Designing a minibinder against a DUF433 protein

The target is a DUF433 domain-containing protein from Bacteroidota.

Target sequence: MNQFTAITVHPEIQDGAPVFSGTRIRIETFCDFLRIGVSVNEFLREFPSITRDQALEVYDLVKRKYTPDQMAELAGGPGSNLQAGEGRMFAAA

Starting binder sequence: MFDPKEDAENGKISKETVLELWSELKEIIESGAPYKEKKKAALYFLYALKLLPEALEDNAEEFRKAIRYLFQ

Here is the predicted structure of the unmutated complex.
Amino acid sequence: MNQFTAITVHPEIQDGAPVFSGTRIRIETFCDFLRIGVSVNEFLREFPSITRDQALEVYDLVKRKYTPDQMAELAGGPGSNLQAGEGRMFAAA
Amino acid sequence: MFDPKEDAENGKISKETVLELWSELKEIIESGAPYKEKKKAALYFLYALKLLPEALEDNAEEFRKAIRYLFQ
Repeated sequence: MNQFTAITVHPEIQDGAPVFSGTRIRIETFCDFLRIGVSVNEFLREFPSITRDQALEVYDLVKRKYTPDQMAELAGGPGSNLQAGEGRMFAAA
Repeated sequence: MFDPKEDAENGKISKETVLELWSELKEIIESGAPYKEKKKAALYFLYALKLLPEALEDNAEEFRKAIRYLFQ
């Protein structure tokens, strides 16, 4: 089963920034919208090319405090670990 | 230029103010400004819009098109 299939990194898409697979919409955009109080459902209304499954997969990573760059690292291919990045993800404090 | 921070701190914003911010956002999006500046303006407007969501009822489709254009 493919893990983290919601995220694609390609040098010709958004200068290599991580995007939702099948779209040009940056993961950073989702994070920014969440920060200003836009819900996942409201976000999907704005960007209907993103599936709910994709958004929820990334939302879980956001709750675990992954940065977009760390999420891009997880999108490195089949069998990527779904767990938080050890030693690179740090609890606040 | 209107300062939405001041109005947002009061928890009130007028429809006229939201529409002015919308007009300014459209100008910025179509300008030669760097993406980072366009993004900041759009997020600022989106925050202001949450204080008065009905302000764009007649302009909702134009707004969605502009947001998708900017962020794609």

All structures and binding changes described here are computed predictions, not laboratory measurements.

1. With K39->E and R68->W in place, predicted binding is far weaker than for the starting design, which stays the baseline. Binder K39, on helix 3, forms salt bridges with target E28 and D32, while R68, on helix 4, hydrogen bonds to the backbone of target E46 and rests against F47. The variant cannot be placed reliably. Glutamate would plausibly repel the acids that lysine attracts, but its effect cannot be separated from the tryptophan's.

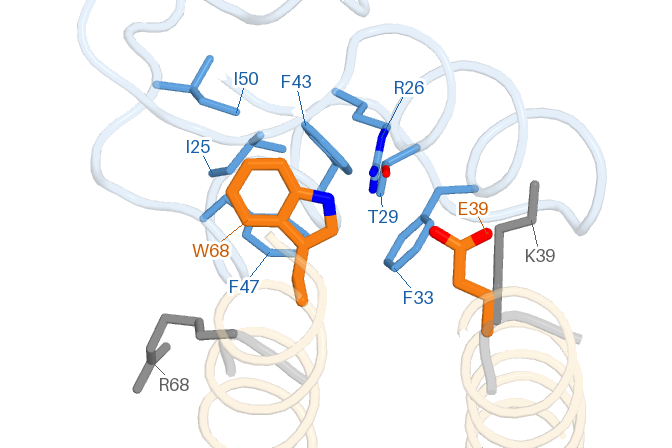
R68->W and K39->E overlaid on the baseline pose, with old side chains gray, new ones orange and target residues, including R26, T29, F33 and F47, blue. Only one of the repeated predictions is pictured each time, with dashes for its possible hydrogen bonds; the text counts only contacts that most of the models share.

2. It would seem that L43->K, R64->N and R68->T leave predicted affinity much lower. In the baseline, L43 on helix 3 lies against target D32 and F33, and R64 on helix 4 pairs with target E46. No dependable pose emerges for the variant. A charge in a largely nonpolar contact and the loss of both arginines near E46 could each contribute.

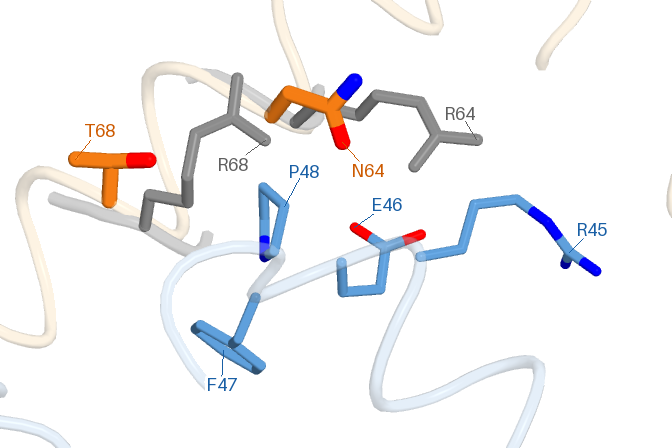
R64->N and R68->T overlaid on the baseline pose, near target R45, E46, F47 and P48.

3. With K39->L, L43->K and L46->Y, the binder is expected to bind less avidly. All three sit on helix 3, where L46 nestles against target F33 and I36. The variant's placement is uncertain, but the chemistry suggests a mismatch: the position facing acids loses its charge, while the positions facing F33 become more polar.

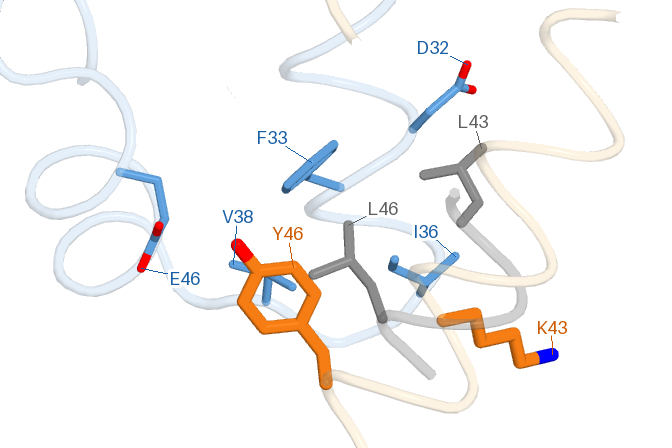
L46->Y and L43->K beside target D32, F33, I36, V38 and E46.

4. The modelled interaction of the Y35->D, R68->H and F71->E variant loses a great deal of strength. Binder Y35, on helix 3, leans on target R26 and hydrogen bonds to it, and F71, on helix 4, fits against target T29, F33 and F47. No reliable complex is predicted. Burying a carboxylate among aromatic rings is probably costly, though the other mutations may share the blame.

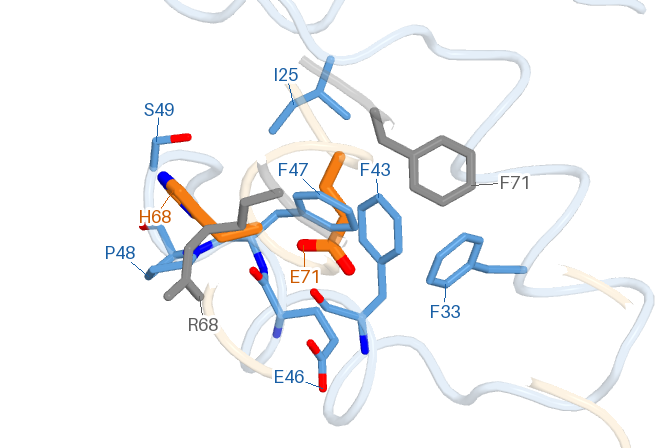
F71->E and R68->H overlaid on the baseline pose, with target residues including F33, E46 and F47.

5. With L70->V in place, predicted binding is far stronger than for the baseline. Neither leucine nor valine at this helix 4 position keeps in contact with the target. The gains appear on helix 3, where binder Y47 now meets target I36 and binder K50 meets target V38. The smaller side chain may let the helices settle differently against the target. This variant becomes the baseline.

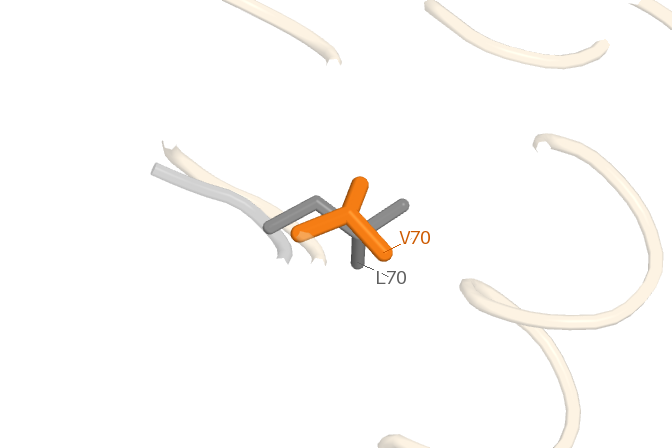
L70->V, with no target residue close enough to be drawn.

6. The mutations Y35->Q, L46->S and I67->M appear to leave computed affinity much lower. They replace the ring that lies on target R26, the leucine against target F33 and I36, and a helix 4 isoleucine that only grazes target F33, E46 and F47. The new contacts cannot be read with confidence. Lost packing is a reasonable guess, since serine is too small and polar to stand in for leucine.

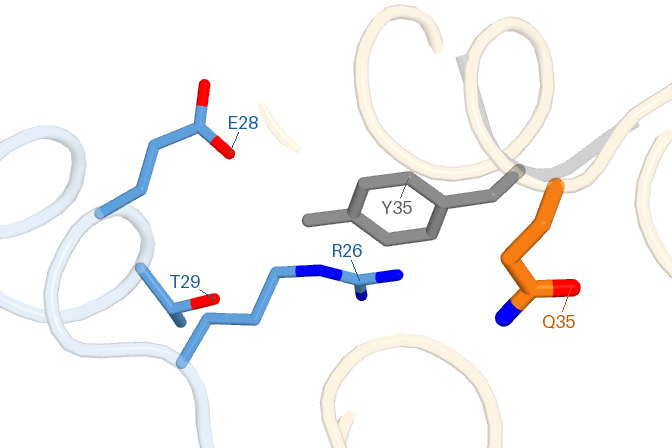
Y35->Q overlaid on the baseline pose, near target R26, E28 and T29.

7. With M1->S and F45->L, the binder is predicted to bind more avidly. Position 1 is in the N-terminal loop and position 45 on helix 3, and neither engages the target steadily before or after. The binder's last residue, Q72, gains packing against target F47, but the contacts do not reveal how, or which mutation matters. Both join L70->V in the baseline.

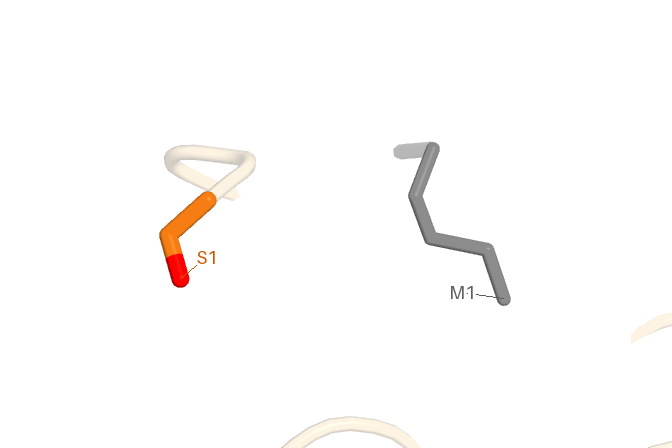
M1->S, with the old binder overlaid on the new pose and no target residue near enough to draw.

8. The I67->Y variant loses much of the baseline's predicted binding strength. Where isoleucine only brushes the target, tyrosine presses against target F33 and E46 and hydrogen bonds to E46, while binder Q72 loses its contact with target F47. Added contacts need not mean a better fit: the larger ring may crowd helix 4 out of its preferred position.

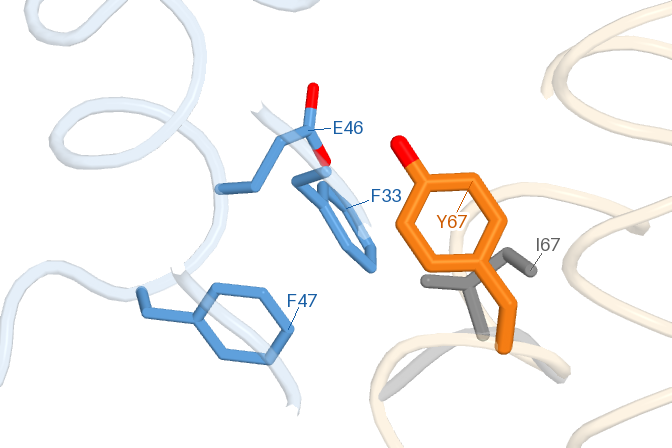
I67->Y beside target F33, E46 and F47.

9. With L46->F, K50->Q and F71->Y in place, modelled binding is weaker than for the baseline. Binder F46 keeps target F33 but exchanges I36 for E46. Position 50 trades a salt bridge with target E42 for a hydrogen bond to the G37 backbone, and Y71 keeps the phenylalanine's partners. Elsewhere, binder R68 loses its salt bridge with target E46, and Q72 leaves target F47. The lost charge pairs may matter, but no mutation is isolated.

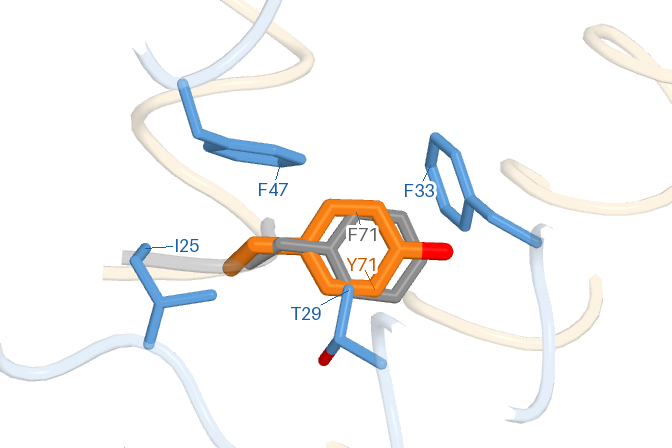
F71->Y among target I25, T29, F33 and F47.

10. It would seem that R64->I, R68->H and F71->M leave predicted affinity far lower. Both baseline arginines form salt bridges with target E46, and F71 sits against target T29, F33 and F47. The variant finds no trustworthy pose, perhaps because helix 4 gives up its charge pairing and its aromatic packing at once.

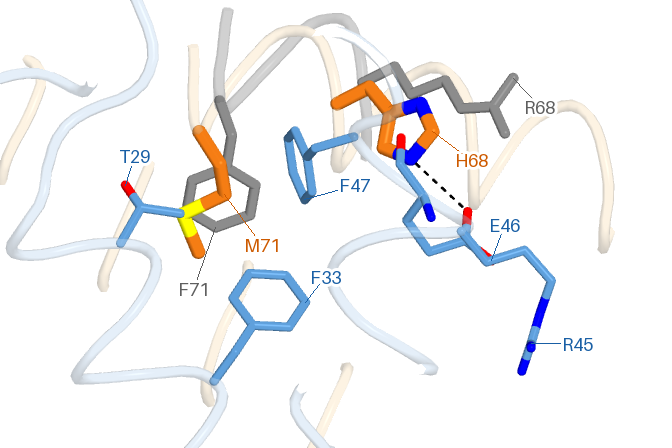
F71->M and R68->H near target T29, F33, R45, E46 and F47.

11. With K5->E, the binder is expected to bind much as before. Lysine at this helix 1 position only skims target R35, and glutamate makes no lasting contact. An acid might seem a natural partner for arginine, but no salt bridge forms in this round, and the baseline keeps K5.

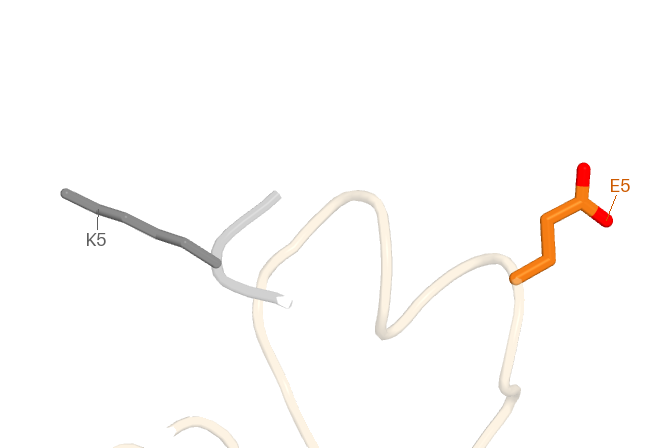
K5->E, with the old binder overlaid on the new pose and no target residue in drawing range.

12. The computed interaction of the K39->N and I67->R variant weakens sharply against the baseline. Asparagine lacks the charge that pairs with target E28 and D32, and arginine puts a long, charged side chain near target F33 and F47. The binding arrangement is unresolved, so either could be responsible, although round 8 also suggests that position 67 has little spare room.

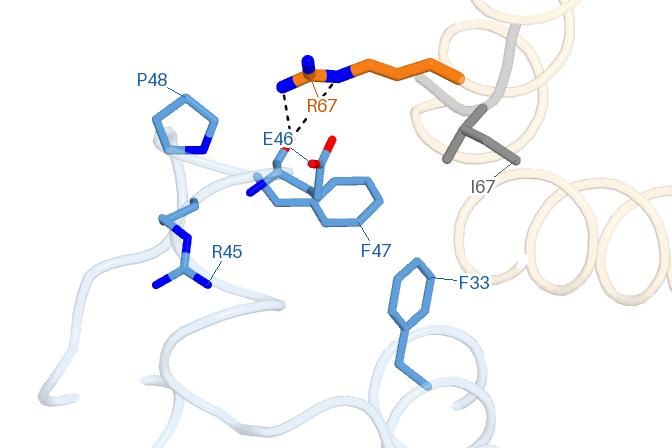
I67->R near target F33, R45, E46, F47 and P48.

13. With K5->E and E9->K in place, predicted binding is about the same as for the baseline. These mutations swap charges along helix 1. The faint contact of binder K5 with target R35 disappears, and position 9 has no steady partner with either charge, which probably explains the indifference. Neither mutation is kept from this round.

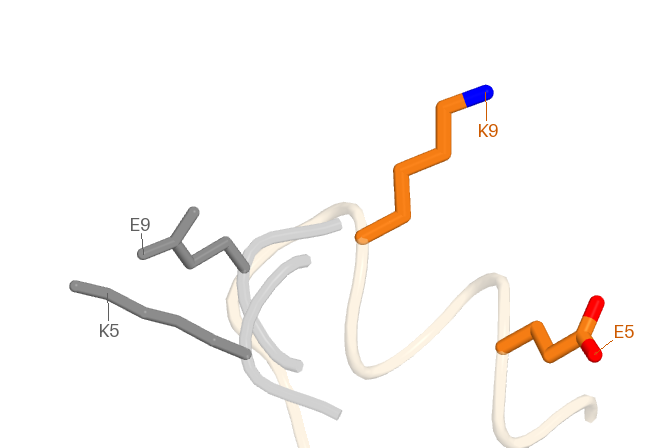
K5->E and E9->K, with the old binder overlaid on the new pose and no target residue close enough to show.

14. On its own, L43->R appears to leave modelled affinity far lower. Leucine lies against target D32 and F33. Arginine still touches D32, but loses F33 and brings its positive charge close to target R35. Binder K39 also loses its salt bridge with D32. Despite the neighboring acid, this site seems to suit a nonpolar side chain, in keeping with the lysine variants of rounds 2 and 3.

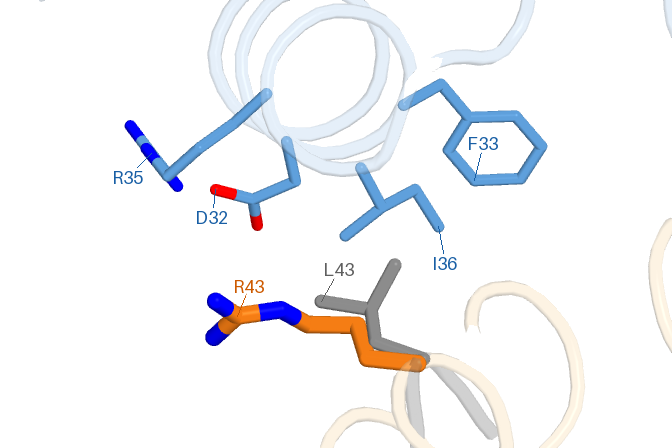
L43->R beside target D32, F33, R35 and I36.

15. With R68->Y, the binder is predicted to hold the target about as well as before. Arginine's salt bridge and backbone hydrogen bond with target E46 give way to tyrosine packing against target F47, which binder Q72 no longer touches. Aromatic contact may compensate for the lost polar bonds, so the earlier setbacks involving position 68 cannot simply be blamed on losing arginine. The baseline retains R68.

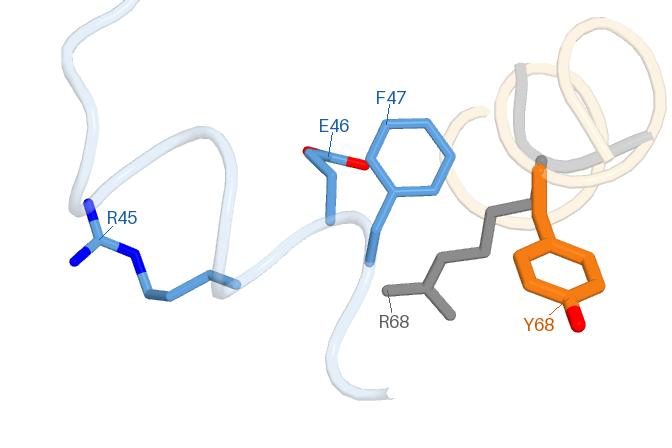
R68->Y beside target R45, E46 and F47.

16. The interaction made by the K39->S and Q72->F variant loses a large part of its predicted strength. Serine makes no steady contact where lysine bridged target E28 and D32. In the binder's tail, F72 keeps a backbone hydrogen bond to target Q14 and packing with I25, but loses R24 and F47. Binder Y35 gains a hydrogen bond to target T29. The missing salt bridges are a likely cause, though the tail may contribute.

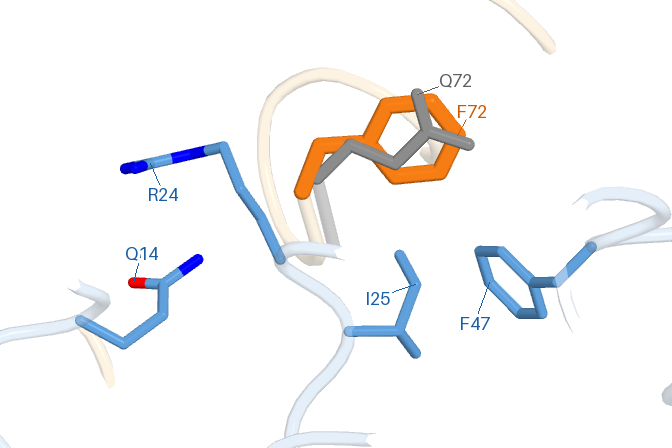
Q72->F near target Q14, R24, I25 and F47.

17. With K5->E, Y47->W and N59->Y in place, computed binding is stronger than for the baseline. This time binder E5 forms a salt bridge with target R35. W47 covers target I36 as tyrosine did, and position 59, on helix 4, still has no steady target contact. Binder L46 and R64 gain packing with target V38 and E46 respectively, while L43 loses target F33 and Q72 loses its backbone hydrogen bonds to target Q14 and R24. Since K5->E alone changes little, the gain presumably needs at least one of its companions. All three enter the baseline.

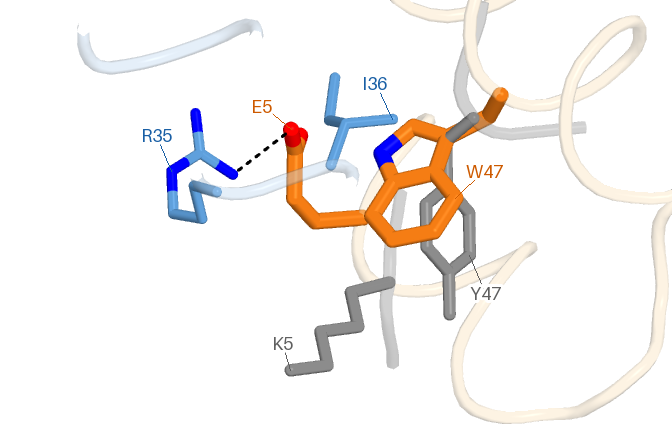
K5->E and Y47->W near target R35 and I36, with the old binder overlaid on the new pose.

18. It would seem that K39->T and L46->F leave predicted affinity much lower. Threonine loses the salt bridges with target E28 and D32, and F46 keeps target F33 and V38 but again exchanges I36 for E46. Binder K36 now pairs with target E28 and L43 regains target F33, while Y35 loses its hydrogen bond to target R26 and R64 its packing with target E46. Both mutations may hurt, and neither is kept.

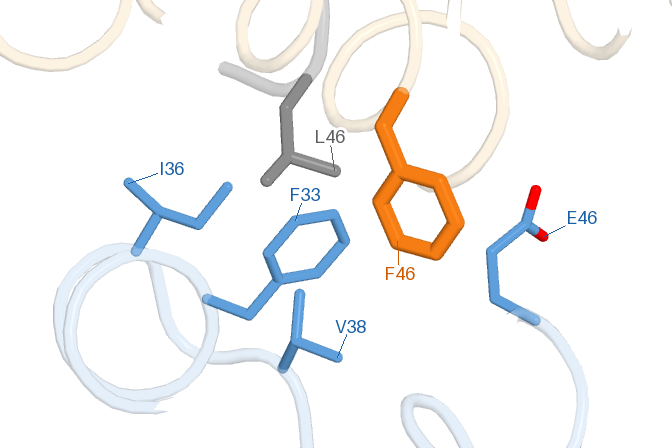
L46->F among target F33, I36, V38 and E46.

The best design is that of round 17, which carries M1->S, K5->E, F45->L, Y47->W, N59->Y and L70->V and is predicted to bind far more strongly than the start.

Final binder sequence: SFDPEEDAENGKISKETVLELWSELKEIIESGAPYKEKKKAALYLLWALKLLPEALEDYAEEFRKAIRYVFQ

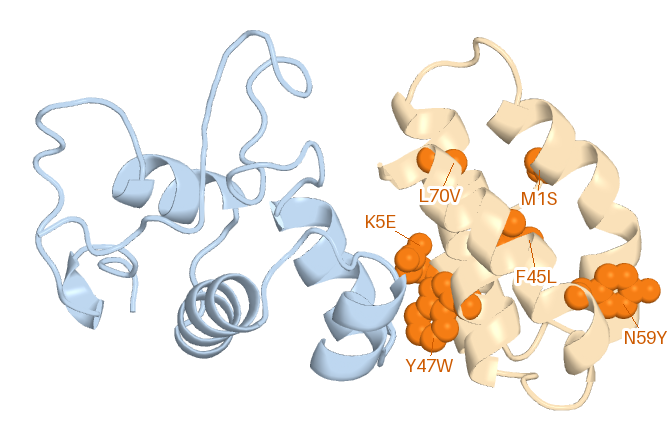
The final complex, with the target pale blue, the binder pale orange and side chains that differ from the start as orange spheres.

The predictions favor a binder whose helices 3 and 4 cover the target's nonpolar F33, I36, V38 and F47. That means leucines at binder positions 43 and 46, an aromatic ring at 47 and phenylalanine at 71. Around this patch they favor complementary charges: lysine at 39 for target E28 and D32, and arginines at 64 and 68 for target E46, though tyrosine does about as well at 68. Every variant lacking K39 fares worse, but each also carries other mutations. Binder Y35 and K50 supply hydrogen bonds to target R26 and the G37 backbone, and E5 can pair with target R35, although it brings no gain alone. Away from the contact surface, valine is strongly favored over leucine at binder position 70.

The clearest things to avoid are arginine at binder position 43 and tyrosine at 67, each of which sharply lowers predicted binding by itself. With less certainty, the predictions also discourage removing the positive charge at 39, replacing L46 with a small polar or bulky aromatic side chain, and placing an acid at 71.